Mutating a minibinder against a Cellvibrio DUF2195 protein

The binder covers a mostly β-strand surface on a DUF2195 family protein from an unclassified Cellvibrio. A loop near the binder's N-terminus pairs with one target strand, while two binder helices lie against nearby, largely nonpolar side chains. Every structure and outcome here comes from computation, with no experimental measurement.

Target, possibly one domain of the protein: MAAPRFSVLAALLLCACAHSQAEKNIKVESQVEGCFTLQNIALDTSKEPVLATALININTATTDCPCKSAVMKYMAYQKKDGNNFDLLSGQFSILGKESVALPIAIQKRLIFPDIPIYLSLSCSNN

Starting binder, 91 residues: QHESYNFRGVFPSKSAMLDLMEQALEEAKKHGLEEYQKELEKLIEEVKKAKNEKERQKVWKKLIKLYKKVKPNGVFAPFSDMFKFFYQALQ

Backbone model:
């Protein structure tokens, strides 16, 4: 007897869920896990450039690090419809650092919403 | 004082650089600042004519340094935090 009114309420909740489907993910693609890992990765879009902030956890087993220096390379990009969309790339040092703030995009509008940002990490080769 | 950023060589794509410069050019037009309009138009042409990433990186650095020259006139006000960040990173 009361089932029809519950269905209308459920439909409204589905619409609200569609509005809140935006989800931000940073997915790390590391070739340098033997050197360090990033923890507590967060995207800061409150200002430009857009930053990825993280804690640096240095691997104490230094023989596992394939890099010849503490200078690392990063590249930020997104994948959409089978294409890669490059954002920002650069280099950073892990020497004597507990945290990092990496510029990801010069403007927030260059980031596709609801799609993960890939953060590729590698040794600096130059 | 010289800030101790631990990153370097940060560089946008060609299309992102041109898009930003076109936005800055529109701001210069709004303010009637012909000298800065001419400087931005020159930088836009330099990006378009650049043959490689190294040449585009030089134009990017010129744009970041232009921020300091135009700061009092507010041309870069919509982008101020971004330019300030990269200007400090160049030091």
């Amino acid at each position: 007897m009361a089932a029809p009114r519950f269905s209308v309420l459920a439909a409204l909740l589905l619409c609200a869920c569609a509005h809140s489907q935006a989800e931000k993910n940073i997915k790390v693609e590391s070739q340098v896990e033997g050197c360090f890992t990033l923890q507590n990765i967060a995207l800061d879009t409150s200002k430009e450039p857009v930053l990825a902030t993280a804690l640096i956890n240095i691997n104490t087993a230094t023989t596992d690090c394939p890099c010849k220096s503490a200078v690392m390379k990063y590249m930020a990009y997104q994948k959409k419809d089978g294409n890669n969309f490059d954002l920002l790339s650069g280099q950073f040092s892990i020497l004597g650092k507990e945290s990092v703030a990496l510029p990801i995009a010069i403007q927030k509008r260059l980031i596709f919403p609801d799609i993960p940002i890939y953060l590729s990490l590698s040794c600096s080769n130059n | 004082q010289h800030e101790s950023y631990n990153f370097r060589g940060v560089f946008p794509s060609k299309s992102a650089m041109l898009d930003l410069m076109e936005q800055a050019l529109e701001e210069a037009k709004k303010h009637g600042l012909e000298e800065y309009q001419k400087e931005l138009e020159k930088l836009i042409e330099e990006v378009k004519k650049a043959k490689n990433e190294k040449e585009r990186q030089k134009v990017w650095k010129k744009l970041i340094k232009l921020y300091k020259k135009v700061k009092p006139n507010g041309v870069f006000a919509p982008f101020s935090d971004m330019f300030k960040f990269f200007y400090q990173a160049l030091q």

Each design is built on and compared with the reference, the best design so far. Mutated residues belong to the binder, and the partners they touch belong to the target.

Design 1. L20I+M82A changes two helix residues that rest on Ile106, with Met82 also touching Glu48. The design ranks lower, and the model cannot place it reliably. Alanine may be too short to cover the surface that methionine reaches.

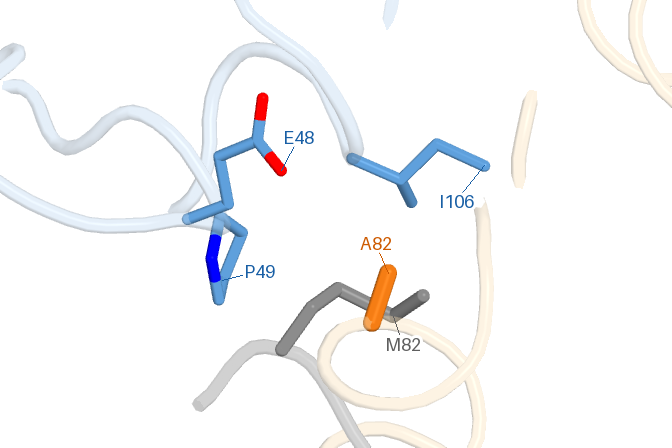
M82A near target Glu48, Pro49 and Ile106, with the old side chain gray, the new one orange and target residues blue. The close-ups each come from a single predicted structure, whose polar contacts are dashed; the discussion ignores those that don't recur across predictions.

Design 2. In F7L+L20M+F85K, Phe7 starts on Pro103, Leu20 on Ile106, and Phe85 on Pro49, Leu51 and Pro103. The result is a predicted loss, with no dependable binding position. Lysine's charge probably suits this nonpolar patch poorly.

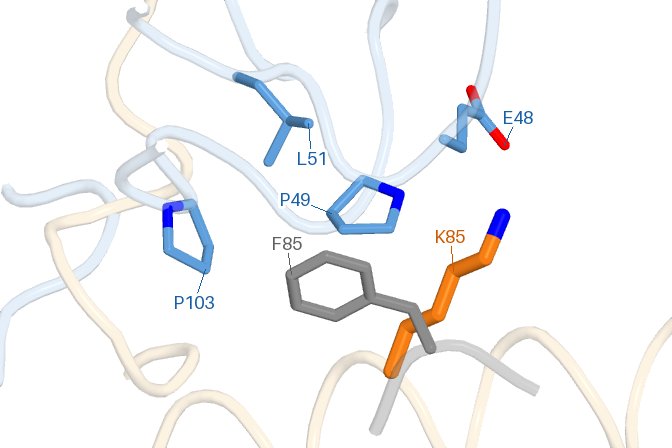
F85K, overlaid on the reference, near target Pro49, Leu51 and Pro103.

Design 3. D81E+F85Y lengthens an acid that grazes Glu48 and adds a hydroxyl to the ring on Pro49, Leu51 and Pro103. By the model, binding is less likely and the arrangement uncertain. The hydroxyl may be costly to bury without a partner.

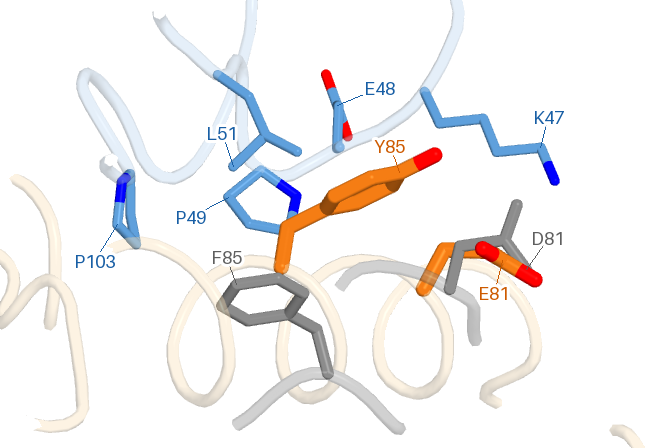
D81E+F85Y, overlaid on the reference, near target Glu48, Pro49 and Pro103.

Design 4. R8F+A16I+L20I replaces Arg8, which hydrogen-bonds to Gln91, along with Ala16, which skims Ile106 and Leu110, and Leu20, which rests on Ile106. This design ranks higher and becomes the reference. Phe8 keeps the backbone bond to Gln91 and lies against Val71, Gln91 and Phe92, while Ile16 reaches Leu87 and Leu110. The added nonpolar burial plausibly outweighs Ile20's lighter touch and some contacts lost by binder Pro12, Phe85 and Phe86. L20I is tolerated here, which casts suspicion on M82A in design 1.

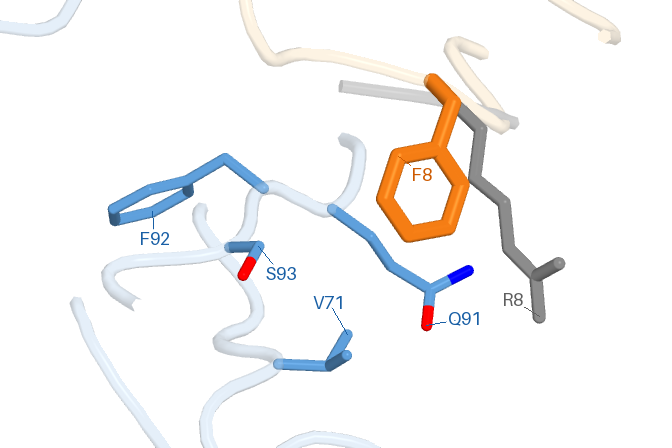
R8F beside target Val71, Gln91 and Phe92.

Design 5. Y5M+E53I alters Tyr5, which lies on Leu51 and Ala101, and Glu53, which has no steady partner. A large predicted loss follows, and no reliable complex emerges. Methionine may fit less well than a flat ring, although the Glu53 change could also matter.

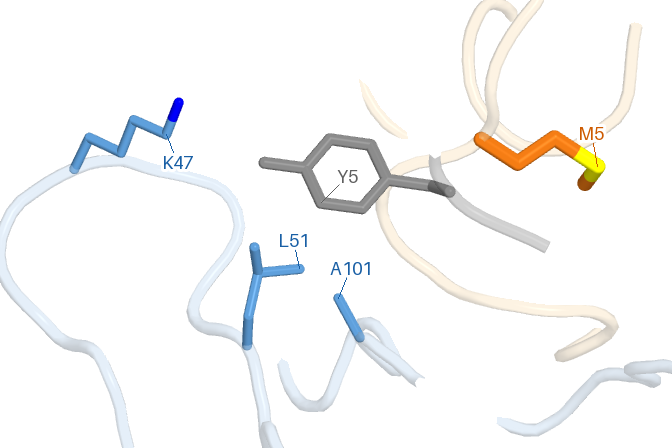
Y5M, overlaid on the reference, near target Lys47, Leu51 and Ala101.

Design 6. S13R+E53A pairs another change at Glu53 with one at Ser13, which touches Asp86 and hydrogen-bonds to the backbones of Asp86 and Leu87. The design ranks far lower, its placement unresolved. Arginine could in principle pair with Asp86, but may be too bulky so near the target backbone.

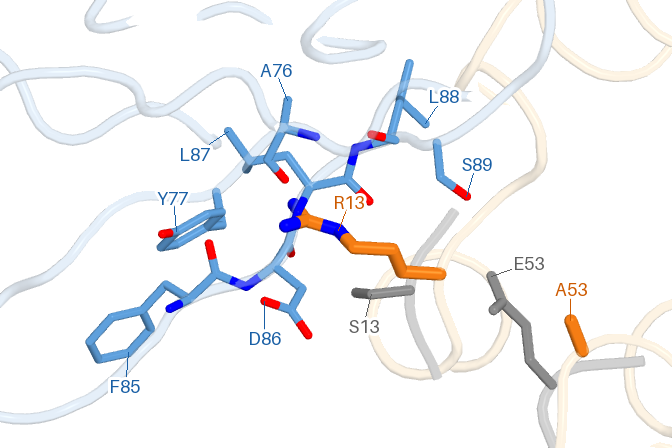
S13R+E53A, overlaid on the reference, with target Asp86, Leu87 and Leu88.

Design 7. N6H+F8D+I20D affects Asn6, bonded to the Ser93 backbone and touching Lys97; Phe8, on Val71, Gln91 and Phe92; and Ile20, just reaching Ile106. The model finds this binder much less likely to bind and cannot settle its position. Charged aspartates facing nonpolar surface are a likely cause.

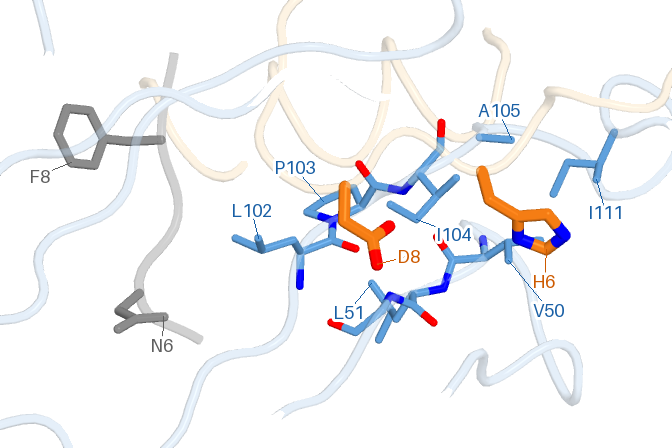
N6H+F8D, overlaid on the reference, with target Leu51, Leu102 and Pro103.

Design 8. Y5Q+E53D+F85Y changes Tyr5 on Leu51 and Ala101, the unpartnered Glu53, and Phe85, now on Pro49, Pro103 and Ile106. The predicted loss is large, and the docking is uncertain. Both ring positions become more polar, which may weaken their packing.

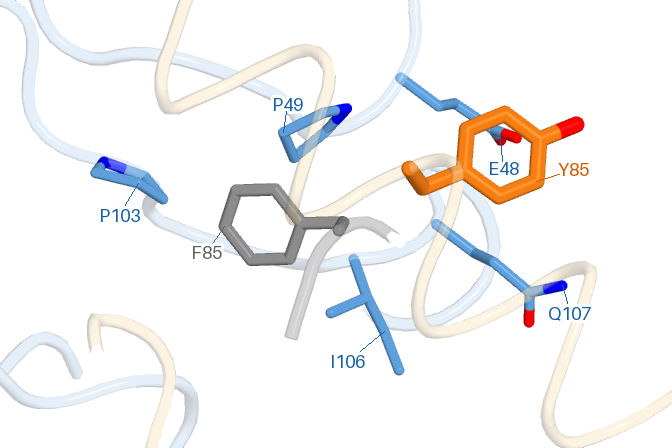
F85Y, overlaid on the reference, near target Pro49, Pro103 and Ile106.

Design 9. In S4T+F11M+D81E, Ser4 brushes Lys97, Phe11 bonds backbone to backbone with Ser89, and Asp81 has no steady contact. A predicted gain makes this the reference. Thr4 has no lasting partner, and Met11 keeps the Ser89 bond. Glu81 touches Lys47 and Glu48 and hydrogen-bonds to the Glu48 backbone, so its extra reach may help despite the nearby like charge. Elsewhere, binder Val10 gains Tyr74, and Pro78 and Phe79 engage Gln107, while Ser13 loses Asp86 and Ile16 loses Leu87.

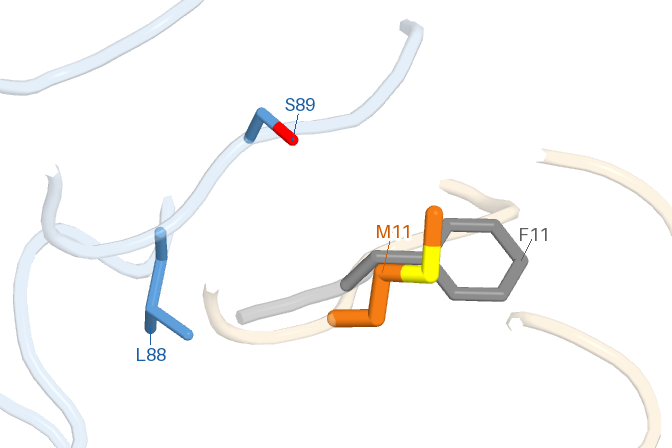
F11M beside target Leu88 and Ser89.

Design 10. L33K+Y36Q changes a loop residue and a second-helix residue, neither in steady contact with the target. The design ranks higher and is carried forward. The new side chains also stay clear of the target, though binder Ser13 again touches Asp86 and Ile16 regains Leu87. Any effect is presumably indirect, perhaps through a more polar binder surface.

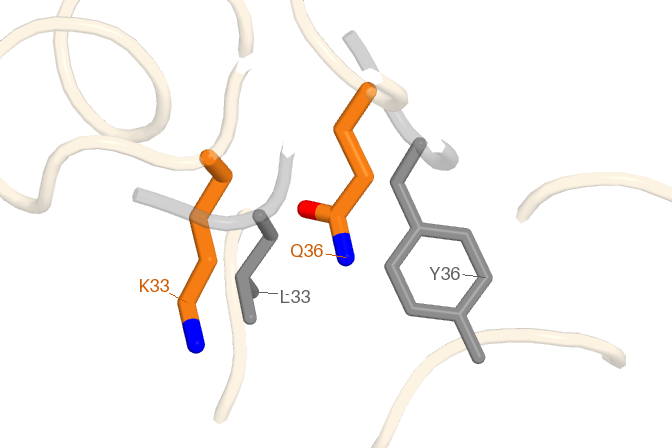
L33K+Y36Q, with no target residue close enough to draw.

Design 11. H2N+M11H replaces His2, which has no regular partner, and Met11, backbone-bonded to Ser89. Binding becomes far less likely, by the model. Asn2 stays free, His11 keeps the bond and adds packing on Ser89, and binder Val10 loses Tyr74. These small changes do not explain so large a drop.

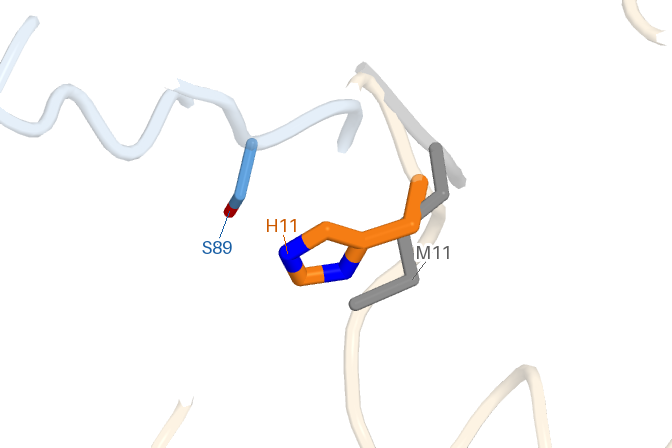
M11H beside target Ser89.

Design 12. M11F+I16L+F79L changes Met11 at Ser89, Ile16 on Leu87, Ile106 and Leu110, and Phe79 on Ile106 and Gln107. It ranks far lower. Phe11 keeps the backbone bond, but Leu16 only grazes the target and Leu79 lacks steady contact. Binder Val10, Pro12 and Ile20 also lose packing, though Phe86 gains some. Shape, as well as hydrophobicity, seems to matter around Ile106.

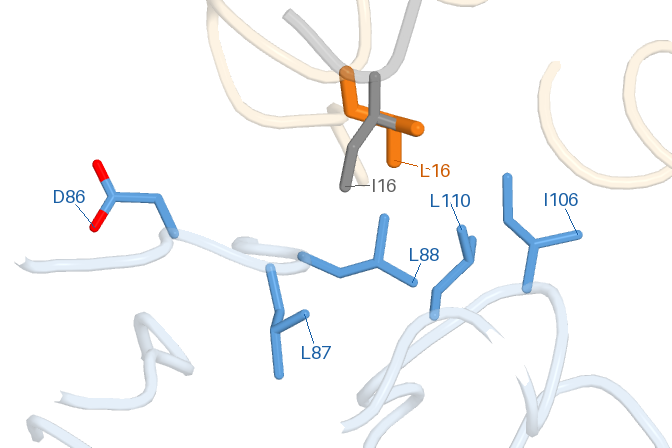
I16L near target Leu87, Ile106 and Leu110.

Design 13. Y5G+M11H+M82A alters Tyr5 on Ala101, Met11 at Ser89 and Met82 on Ile106. The model gives a large predicted loss and no trustworthy placement. Glycine and alanine strip away packing surface, and glycine may also loosen the loop.

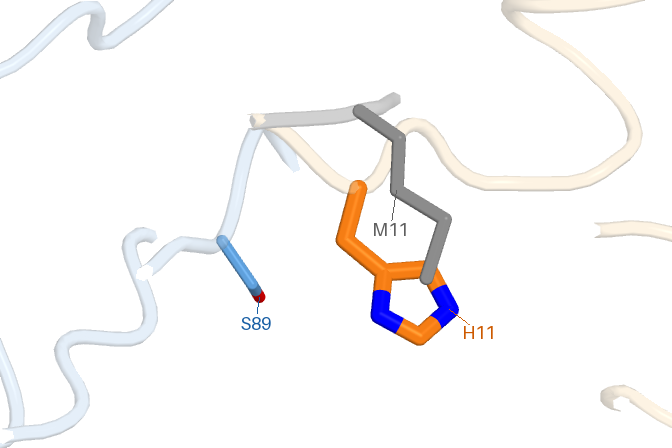
M11H and the neighboring target Ser89.

Design 14. E3P+M11H replaces Glu3, which brushes Lys97, and the Ser89-bonded Met11. This design falls far down the ranking. Pro3 has no steady contact, and His11 loses the Ser89 bond and only skims Leu88. Binder Pro12 gains Ile106, but Ser13 loses contacts with Asp86 and Leu87, and Ile16 leaves Leu87. The strand pairing appears to fray, though either mutation could be responsible.

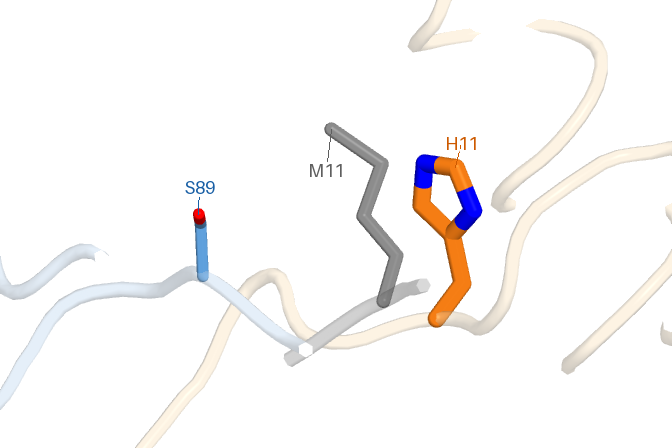
M11H shown with target Ser89.

Design 15. F8M+S13I+F85Y changes Phe8 on Val71, Gln91 and Phe92, Ser13 bonded to Asp86 and Leu87, and Phe85 on Pro49 and Pro103. By the model, it is less likely to bind. Met8 keeps only Gln91, Ile13 loses serine's hydrogen bonds, and Tyr85 trades Pro103 for Leu51. Binder Met11 also loses its Ser89 bond and Ile16 leaves Leu87, suggesting a looser grip along the strand.

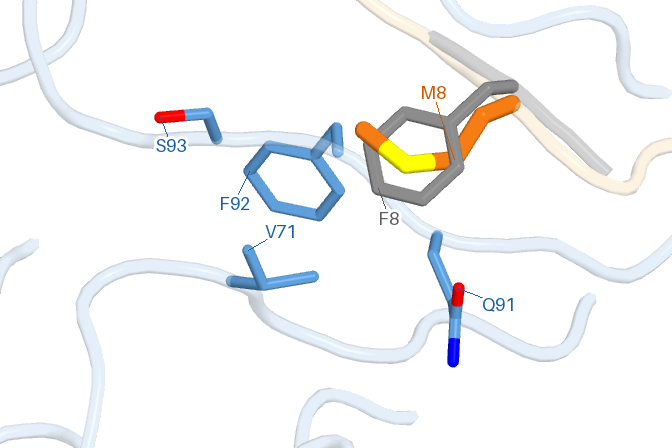
F8M near target Val71, Gln91 and Phe92.

Design 16. F8Y+M11F+F79Y adds hydroxyls to Phe8, on Val71, Gln91 and Phe92, and Phe79, on Ile106 and Gln107, and restores phenylalanine opposite Ser89. The predicted loss is large. The backbone bonds at 8 and 11 survive, but Tyr8 loses Phe92 and Tyr79 has no steady partner. Binder Phe86 gains packing, while Val10 leaves Tyr74, and Pro78 and Glu81 lose hydrogen bonds. Disturbing position 79 may unseat its neighbors.

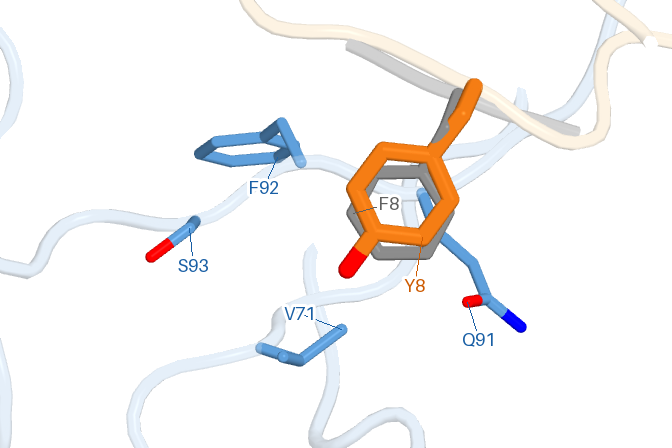
F8Y near target Val71, Gln91 and Phe92.

Design 10 is the best overall, ranking far higher than the start with a confidently predicted interface. It carries S4T+R8F+F11M+A16I+L20I+L33K+Y36Q+D81E.

Final binder: QHETYNFFGVMPSKSIMLDIMEQALEEAKKHGKEEQQKELEKLIEEVKKAKNEKERQKVWKKLIKLYKKVKPNGVFAPFSEMFKFFYQALQ

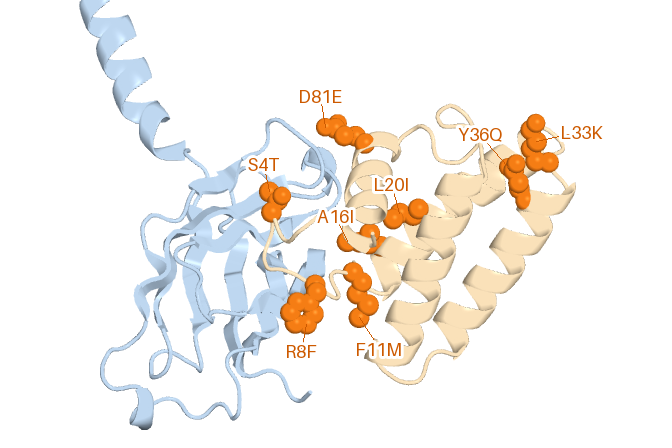
The final complex, with the target pale blue, the binder pale orange and mutated side chains as orange spheres.

Because mutations always came in groups, preferences at single positions are inferences. The predictions favor a binder loop whose residues 6, 8, 11 and 13 pair backbone to backbone with target Ser93, Gln91, Ser89 and Leu87. Along that loop they favor Tyr5 on Ala101, Phe7 and Val10 on Pro103, Phe8 over Val71 and Phe92, methionine at 11, and a small hydrogen-bonding serine at 13.

Target Ile106 is best covered by nonpolar side chains, here binder Ile16, Ile20, Phe79 and Met82, while Phe85 and Phe86 cover target Pro49 and Pro103. Polar contacts complete the modelled interface: binder Glu81 bonds to the Glu48 backbone, Pro78 bonds to Gln107, and Glu53 forms a salt bridge with Lys73. The predictions argue against charges on the nonpolar patches, tyrosine at 8, 79 or 85, histidine at 11, bulk at 13, and trimming Tyr5 or Met82.